The target is the Defective in cullin neddylation protein from Umbelopsis.

Target sequence: MGYFTKDEWMDGMRNLNVTNNEDLKAKIFDMEESLQDERQFKDFYSFVFPFAKTKTQKSMDVEVALALWEIVLKDRYAHVPLFIDFIRKQEPIKVVNKDQWTSFLDFCKVISVDLSNFDPLSSWPVLFDEYVEWRRDNGL

Starting minibinder sequence: NRRKRRMLAFFARQFKKFFPRLIERFKEIVEEEAEEGGGEEAREELARLLKLVLKLGYVLQKEYAKAIENQ

Predicted structure:
Amino acid sequence: MGYFTKDEWMDGMRNLNVTNNEDLKAKIFDMEESLQDERQFKDFYSFVFPFAKTKTQKSMDVEVALALWEIVLKDRYAHVPLFIDFIRKQEPIKVVNKDQWTSFLDFCKVISVDLSNFDPLSSWPVLFDEYVEWRRDNGL
Amino acid sequence: NRRKRRMLAFFARQFKKFFPRLIERFKEIVEEEAEEGGGEEAREELARLLKLVLKLGYVLQKEYAKAIENQ
Repeated sequence: MGYFTKDEWMDGMRNLNVTNNEDLKAKIFDMEESLQDERQFKDFYSFVFPFAKTKTQKSMDVEVALALWEIVLKDRYAHVPLFIDFIRKQEPIKVVNKDQWTSFLDFCKVISVDLSNFDPLSSWPVLFDEYVEWRRDNGL
Repeated sequence: NRRKRRMLAFFARQFKKFFPRLIERFKEIVEEEAEEGGGEEAREELARLLKLVLKLGYVLQKEYAKAIENQ
């Protein structure tokens, strides 16, 4: 449960001088402002995948991906809770690959939550076709 | 600035080592919430911490890229 001690955290922070509240506040503020830009947000979202996946694996465990989608995207796109629900109920995958991860943000931006503009002939990952079908089959 | 780059790389490795433990704790809280109810405050607090860790990791990566660019 506590693999890192408080002291290990503080030592790392002191080495980078991130305990300087003024400098830390300024960098966080600048970053949060920049994330309002869609290009910067996509860059941040893309950073999360290699950061969170197992170093030796190409893919992220699905349970980790579900947690991160909730943390990073849930408040931005109505698709997110529905997609998480789909994965939990249908269990279509055990891992999320990089293409699925990066394409999901694009899907959320482009496809309306009512699915009215979804084209099954588009080049989305097959997982997203399955999500759309599941929603339509269940009146969601 | 080689010293800054080495320090940033070291700190980034520590975040990658620490982050899986935080995610496992988050998943535990979500499961406890589903089984017993309650715990939403703890989940939201840990979510805020995880967002902060991700944002700090992202900032550190961008500062490392800047340090390489300016050498």

Every structure and effect described here came from computational prediction, and none was confirmed by experiment.

Given methionine in place of the binder's Leu52 and phenylalanine in place of its Leu60, the model expected essentially unaltered binding. Residue 52 stayed peripheral, while the new ring at 60 reached the target's Leu16 and Leu24. Binder Lys55, however, lost its salt bridge to target Glu32, so gains and losses may have cancelled. The starting design remained the running best.

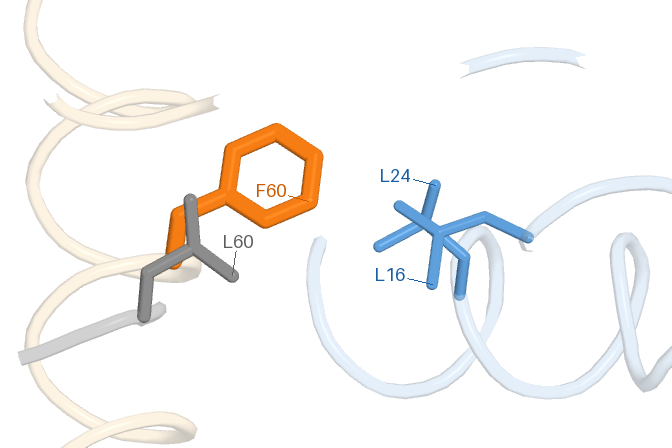
Phenylalanine in place of binder Leu60 near target Leu16 and Leu24, with the old side chain gray, the new one orange and target residues blue. Only one of the repeated predictions is pictured each time, with dashes for its possible hydrogen bonds; the text follows the consensus of the predictions, so the two can differ.

Evaluating leucine in place of both Ile23 and Phe26 in the binder suggested poorer binding. Leu23 still lay against the target's Val64 and Leu68, but Leu26 reached only Ile71, where the ring had also covered Ala67. A smaller side chain probably left this hydrophobic patch underfilled, though neither mutation was tested alone.

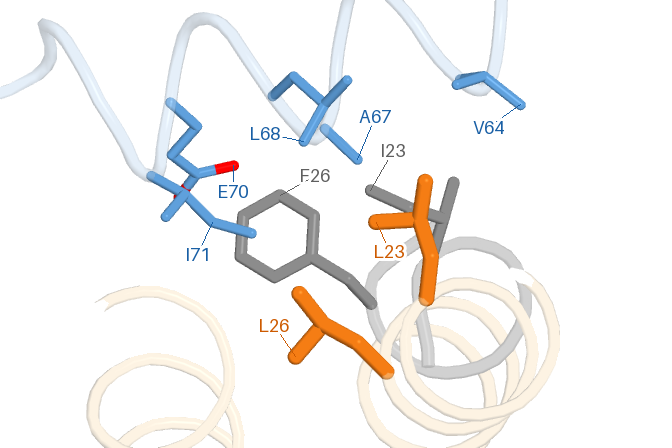
Leucine in place of binder Ile23 and Phe26, with target Val64, Ala67, Leu68 and Ile71.

With glutamine in place of Phe11, asparagine in place of Ile23 and tryptophan in place of Glu63, the binder was predicted to bind far more weakly. It could not be placed reliably, so its new contacts were unknown. Binder Ile23 had rested on target Val64 and Leu68, a poor setting for a polar amide, and binder Glu63 had paired with target Lys27. Either loss could have contributed.

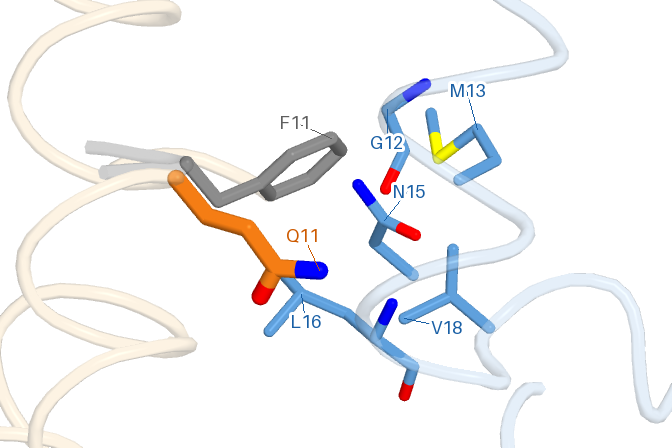
Glutamine in place of binder Phe11, overlaid on the earlier pose near target Gly12, Met13 and Leu16.

The candidate with leucine in place of Phe19 and lysine in place of Arg21 roughly matched the running best in predicted binding and was not adopted. Leu19 kept the target's Phe51 and Ala52 but lost Leu68, and Lys21 made no lasting contact. Binder Leu49 and Val53 newly met target Trp9, perhaps compensating for the smaller side chain.

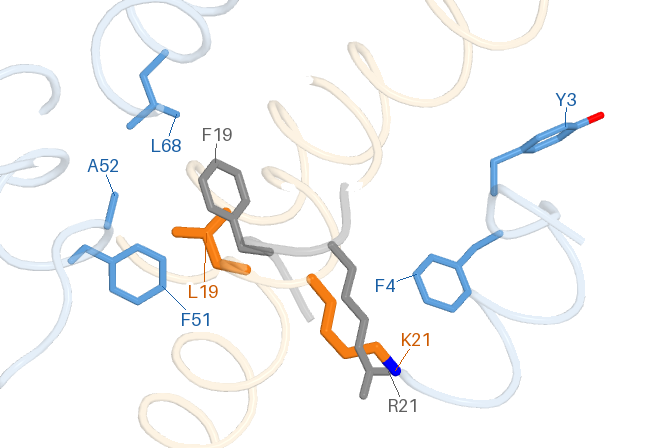
Leucine in place of binder Phe19 and lysine in place of Arg21, with target Phe4, Phe51, Ala52 and Leu68.

Under tryptophan in place of Met7, glycine in place of Lys27 and phenylalanine in place of Glu63, the binder's modelled affinity was severely impaired. No trustworthy complex emerged. Met7 had been free of steady contacts, whereas binder Lys27 had lain against target Glu63, and binder Glu63 had paired with target Lys27. Removing both charges, and putting a flexible glycine in a helix, were plausible causes.

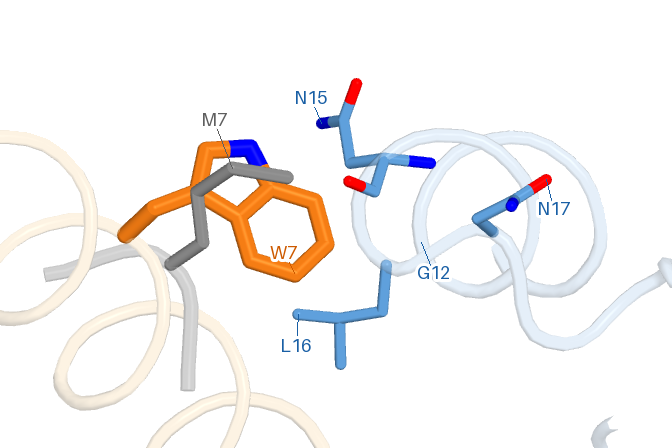
Tryptophan in place of binder Met7, overlaid on the earlier pose near target Gly12, Asn15 and Leu16.

The predicted outcome of glutamine in place of Met7, glutamate in place of Phe11 and glutamine in place of Lys51 was no real change in binding. Binder residue 7 stayed clear of the target, and Gln51 kept its contact with target Ile71, adding a hydrogen bond to that backbone. Glu11 gave up the ring's packing against target Gly12, Met13 and Leu16, while binder Phe15 picked up Leu16. Phe11 thus appeared dispensable, but the running best stood.

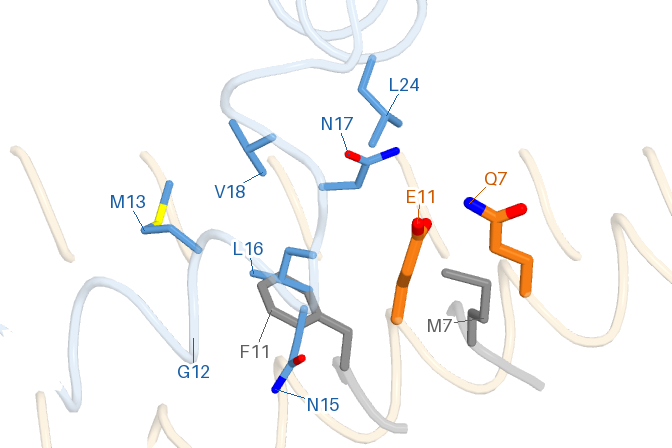
Glutamate in place of binder Phe11 and glutamine in place of Met7, with target Gly12, Met13 and Leu16.

Given alanine in place of both Phe18 and Gly57, the model expected improved binding. Binder residue 18 lost its contact with target Trp9, but Ala57 settled against the target's Phe47 and Phe51, where glycine had only grazed Phe47. Alanine also favors a helix more than glycine does, so the added methyl group was an attractive, if unproven, explanation. This candidate became the running best.

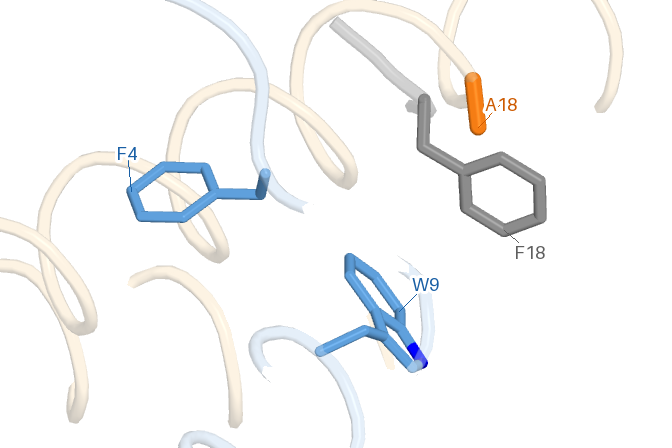
Alanine in place of binder Phe18, with target Phe4 and Trp9.

Modelling lysine in place of Arg21 and methionine in place of Val59 suggested better binding, and both mutations were carried forward. Binder residue 21 made no steady contact in either form, and Met59 only brushed the target's Lys27 and Met31, whereas valine had packed against Met31. The contacts did not explain the gain.

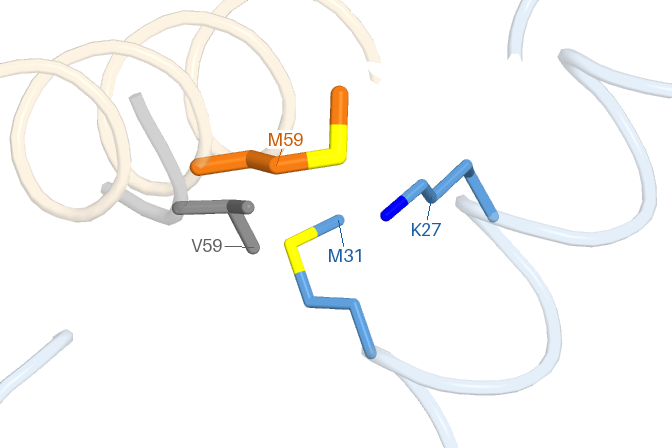
Methionine in place of binder Val59, with target Lys27 and Met31.

With arginine in place of Ala47 and phenylalanine in place of Tyr58, the binder was predicted to bind about as strongly as before. Arg47 reached target Ile71 and formed a salt bridge with Asp75, but also approached the like-charged Lys74. Phe58 lost the hydrogen bond to target Asp43 while still lying against Asp43, Phe44 and Phe47, suggesting that the ring mattered more than its hydroxyl. Neither mutation was kept.

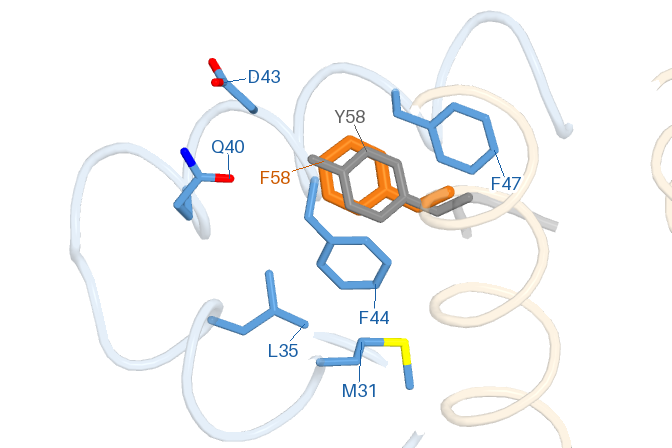
Phenylalanine in place of binder Tyr58, with target Asp43, Phe44 and Phe47.

The candidate with leucine in place of Lys4, arginine in place of Lys16 and asparagine in place of Glu63 underperformed the running best in predicted binding. Binder Lys16 had lain along target Phe51 and donated hydrogen bonds to the backbone of Pro50 and Phe51; arginine kept only a glancing contact. Binder Asn63 lost target Leu16, and Leu4 lost a faint contact with target Asn15. The backbone bonds may have been the costliest loss.

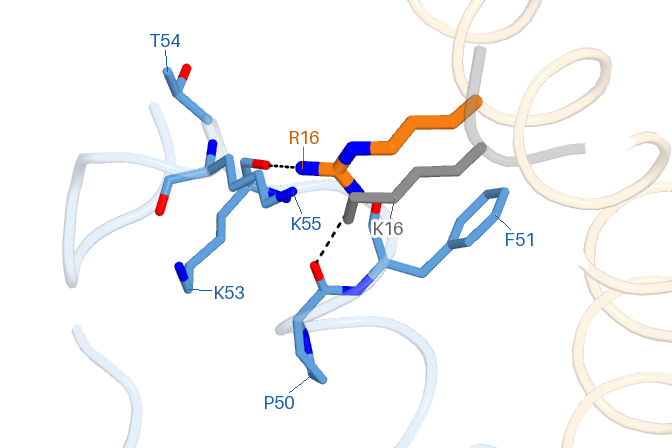
Arginine in place of binder Lys16, with target Pro50, Phe51 and Lys53.

Under phenylalanine in place of Arg3 and tyrosine in place of Glu63, modelled binding was impaired. Binder Phe3 gained a contact with target Asn15, and Tyr63 met target Leu16 just as glutamate had, so packing offered no explanation. Losing the negative charge near target Lys27 might have mattered, which would fit the other replacements at binder position 63.

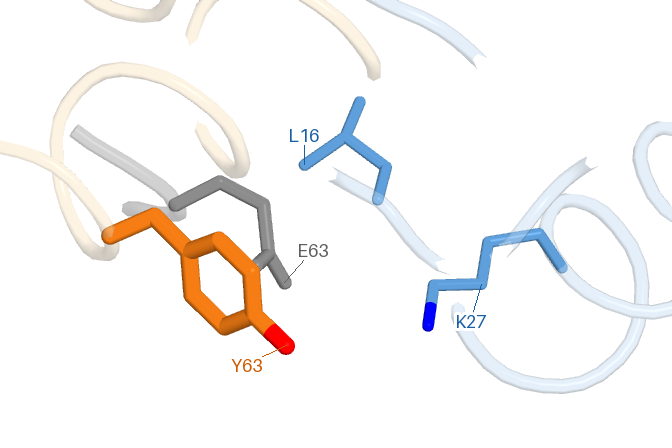
Tyrosine in place of binder Glu63, with target Leu16 and Lys27.

The predicted outcome of asparagine in place of Phe26 and glutamate in place of Leu54 was a large loss of binding. The model found no dependable arrangement. Binder Phe26 had covered the target's Ala67, Glu70 and Ile71, and Leu54 had nestled among its Phe44, Val48 and Phe51. Both mutations put polar groups against largely nonpolar surfaces, and burying a charge at 54 would probably be especially costly.

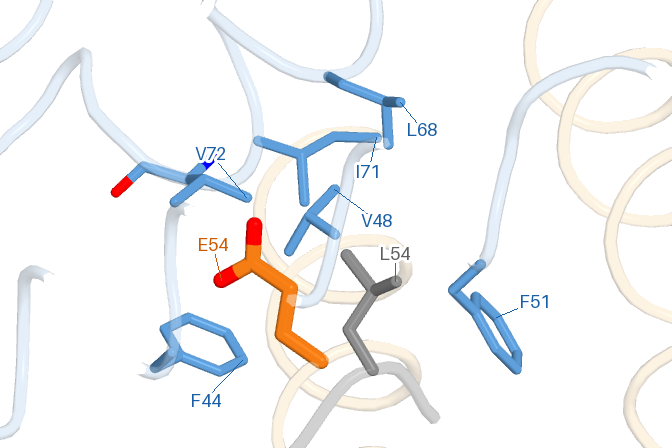
Glutamate in place of binder Leu54, overlaid on the earlier pose among target Phe44, Val48 and Phe51.

Given lysine in place of Arg6, methionine in place of Phe15 and phenylalanine in place of Leu50, the model expected greatly diminished binding. The complex was too uncertain to read. Binder Arg6 had made no lasting contact, but Phe15 had met target Phe51 and Leu50 had met target Ile71. Both replacements there were hydrophobic, so shape may have mattered as much as greasiness.

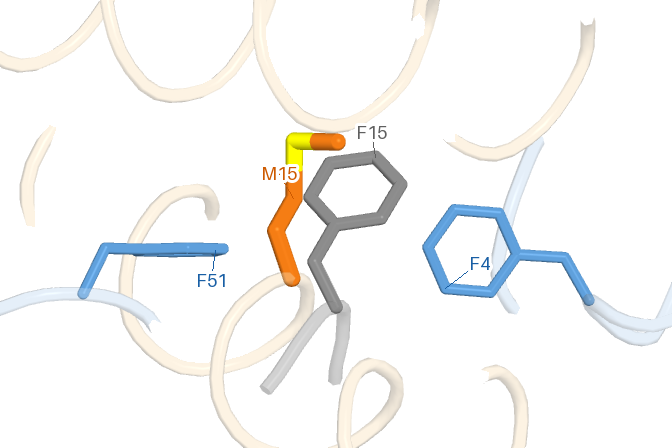
Methionine in place of binder Phe15, with target Phe4 and Phe51.

Evaluating leucine in place of Phe26 and lysine in place of Arg43 suggested much poorer binding. Binder Leu26 only skimmed the target's Ala67 and Ile71, and Lys43 did not keep arginine's salt bridge to target Glu70, despite carrying the same charge. Both shorter side chains seemed to fall short of the same target helix.

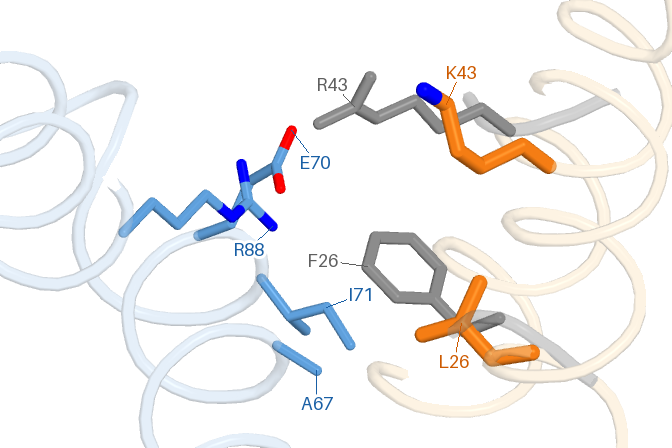
Leucine in place of binder Phe26 and lysine in place of Arg43, with target Ala67, Glu70 and Ile71.

With lysine in place of Arg43 and glutamate in place of Tyr58, the binder was predicted to bind far more weakly. No reliable placement resulted. Besides risking the bridge to target Glu70, this candidate exchanged a ring lying against target Phe44 and Phe47 for a negative charge beside target Asp43. Lost packing and repulsion were both likely.

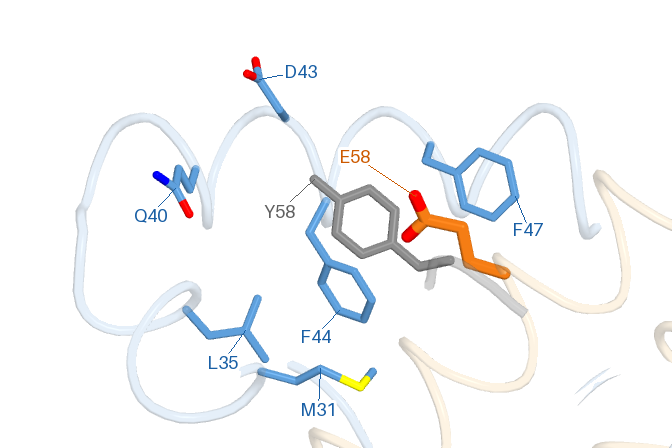
Glutamate in place of binder Tyr58, with target Asp43, Phe44 and Phe47.

The candidate with alanine in place of Leu50, leucine in place of Lys55 and glycine in place of Tyr58 fell far below the running best in predicted binding. Its position on the target was unresolved. Binder Lys55 had stretched across target Met31, Leu35 and Phe44 and paired with Glu32, a bridge leucine cannot make. The other mutations stripped away bulk facing target Ile71 and Phe47, probably weakening the binder's second helix at several points.

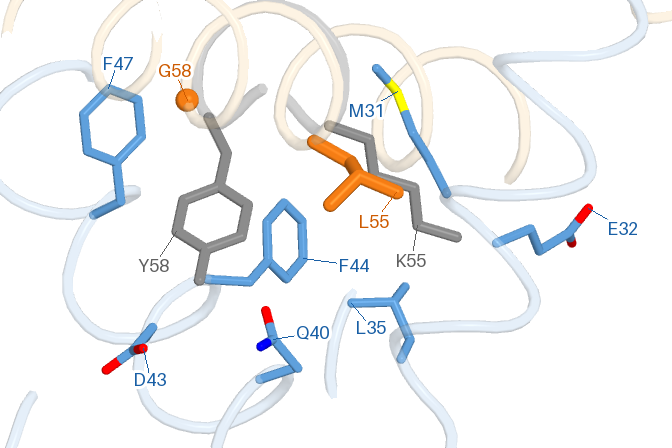
Leucine in place of binder Lys55 and glycine in place of Tyr58, with target Met31, Glu32, Phe44 and Phe47.

Under methionine in place of Arg3 and tryptophan in place of Gln61, modelled binding was impaired. Binder residue 3 stayed clear of the target, and Trp61 met only target Phe47, as glutamine had. Binder Lys16 meanwhile lost its hydrogen bond to the backbone of target Pro50, so the larger ring may have disturbed the fit without adding partners.

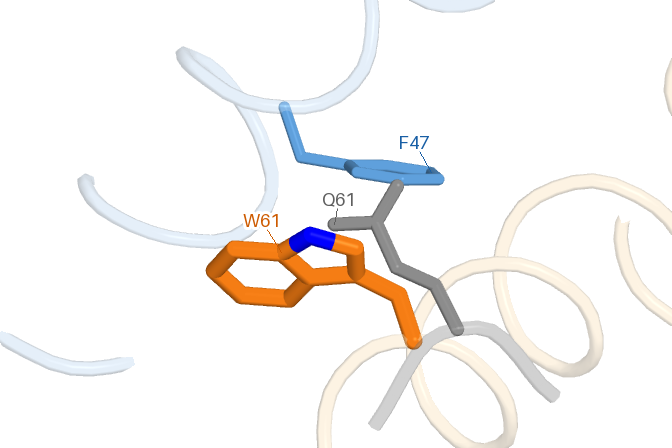
Tryptophan in place of binder Gln61, with target Phe47.

The predicted outcome of leucine in place of Ala12, isoleucine in place of Lys27 and arginine in place of Lys62 was a gain in binding. Binder Ile27 kept target Glu63 and added Val64, while binder Ile23 gained target Ala67. Leu12 made no steady contact, and Arg62 lost lysine's hydrogen bond to target Gln40. Broader hydrophobic packing around 27 may have outweighed that loss, and all three mutations entered the running best.

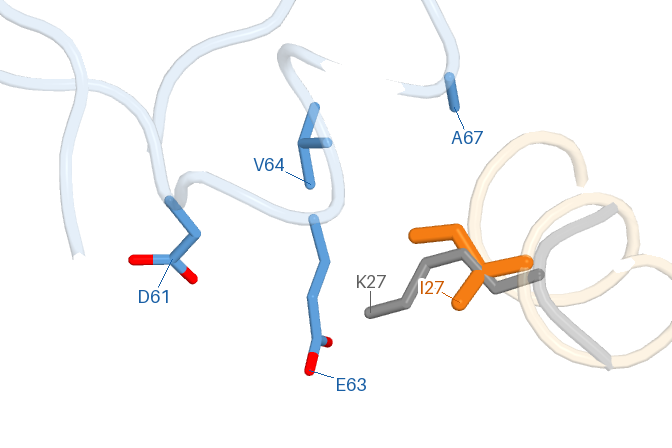
Isoleucine in place of binder Lys27, with target Glu63, Val64 and Ala67.

Given methionine in place of Phe11 and lysine in place of Pro20, the model expected improved binding, and both were kept. Binder Met11 retained target Trp9 and exchanged Met13 and Leu16 for Phe4 and Gly12, while binder Met59 gained target Leu16. Binder Tyr58 lost its hydrogen bond to target Asp43. Residue 20 had no steady contact either way, but removing proline may have regularized the binder's first helix.

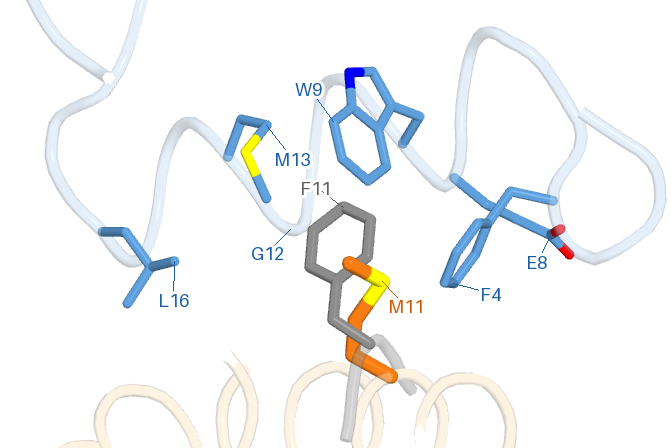
Methionine in place of binder Phe11, with target Phe4, Trp9, Gly12, Met13 and Leu16.

This candidate was the best overall, with a confidently modelled interface and far better predicted binding than the start.

Final sequence: NRRKRRMLAFMLRQFKKAFKKLIERFIEIVEEEAEEGGGEEAREELARLLKLVLKLAYMLQREYAKAIENQ

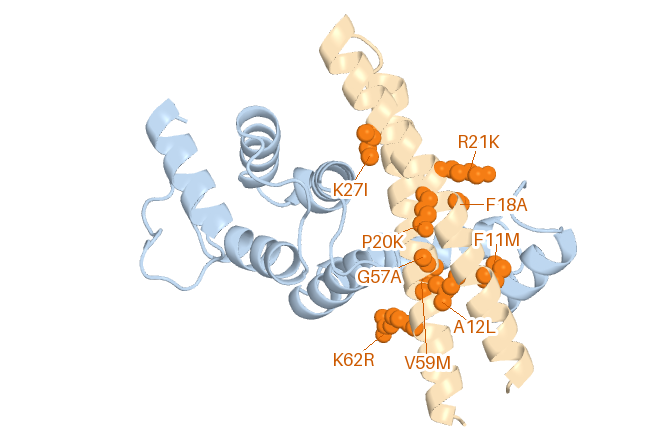
The final complex, with the target pale blue, the binder pale orange and side chains differing from the start as orange spheres.

Because mutations always came in groups, preferences at single positions remained inferences. The predictions favored well-fitted hydrophobic side chains on two target surfaces. Against the target's Phe44, Phe47, Val48 and Phe51, they favored binder Leu54, a small alanine at 57 and an aromatic ring at 58, whose hydroxyl seemed optional. Along the target's Val64, Ala67, Leu68 and Ile71, they favored binder Ile23, Phe26, Ile27 and Leu50. Phe15 also seemed worth keeping, whereas binder positions 11 and 19 tolerated change.

Around this core, the predictions favored binder Lys16 reaching the target backbone, Arg43 paired with target Glu70, Lys55 beside target Glu32, and glutamate at binder position 63. They disfavored candidates that put polar or charged groups into the hydrophobic patches, shrank Phe26 or introduced glycine into a helix, and extra aromatic bulk at the edges brought no predicted benefit.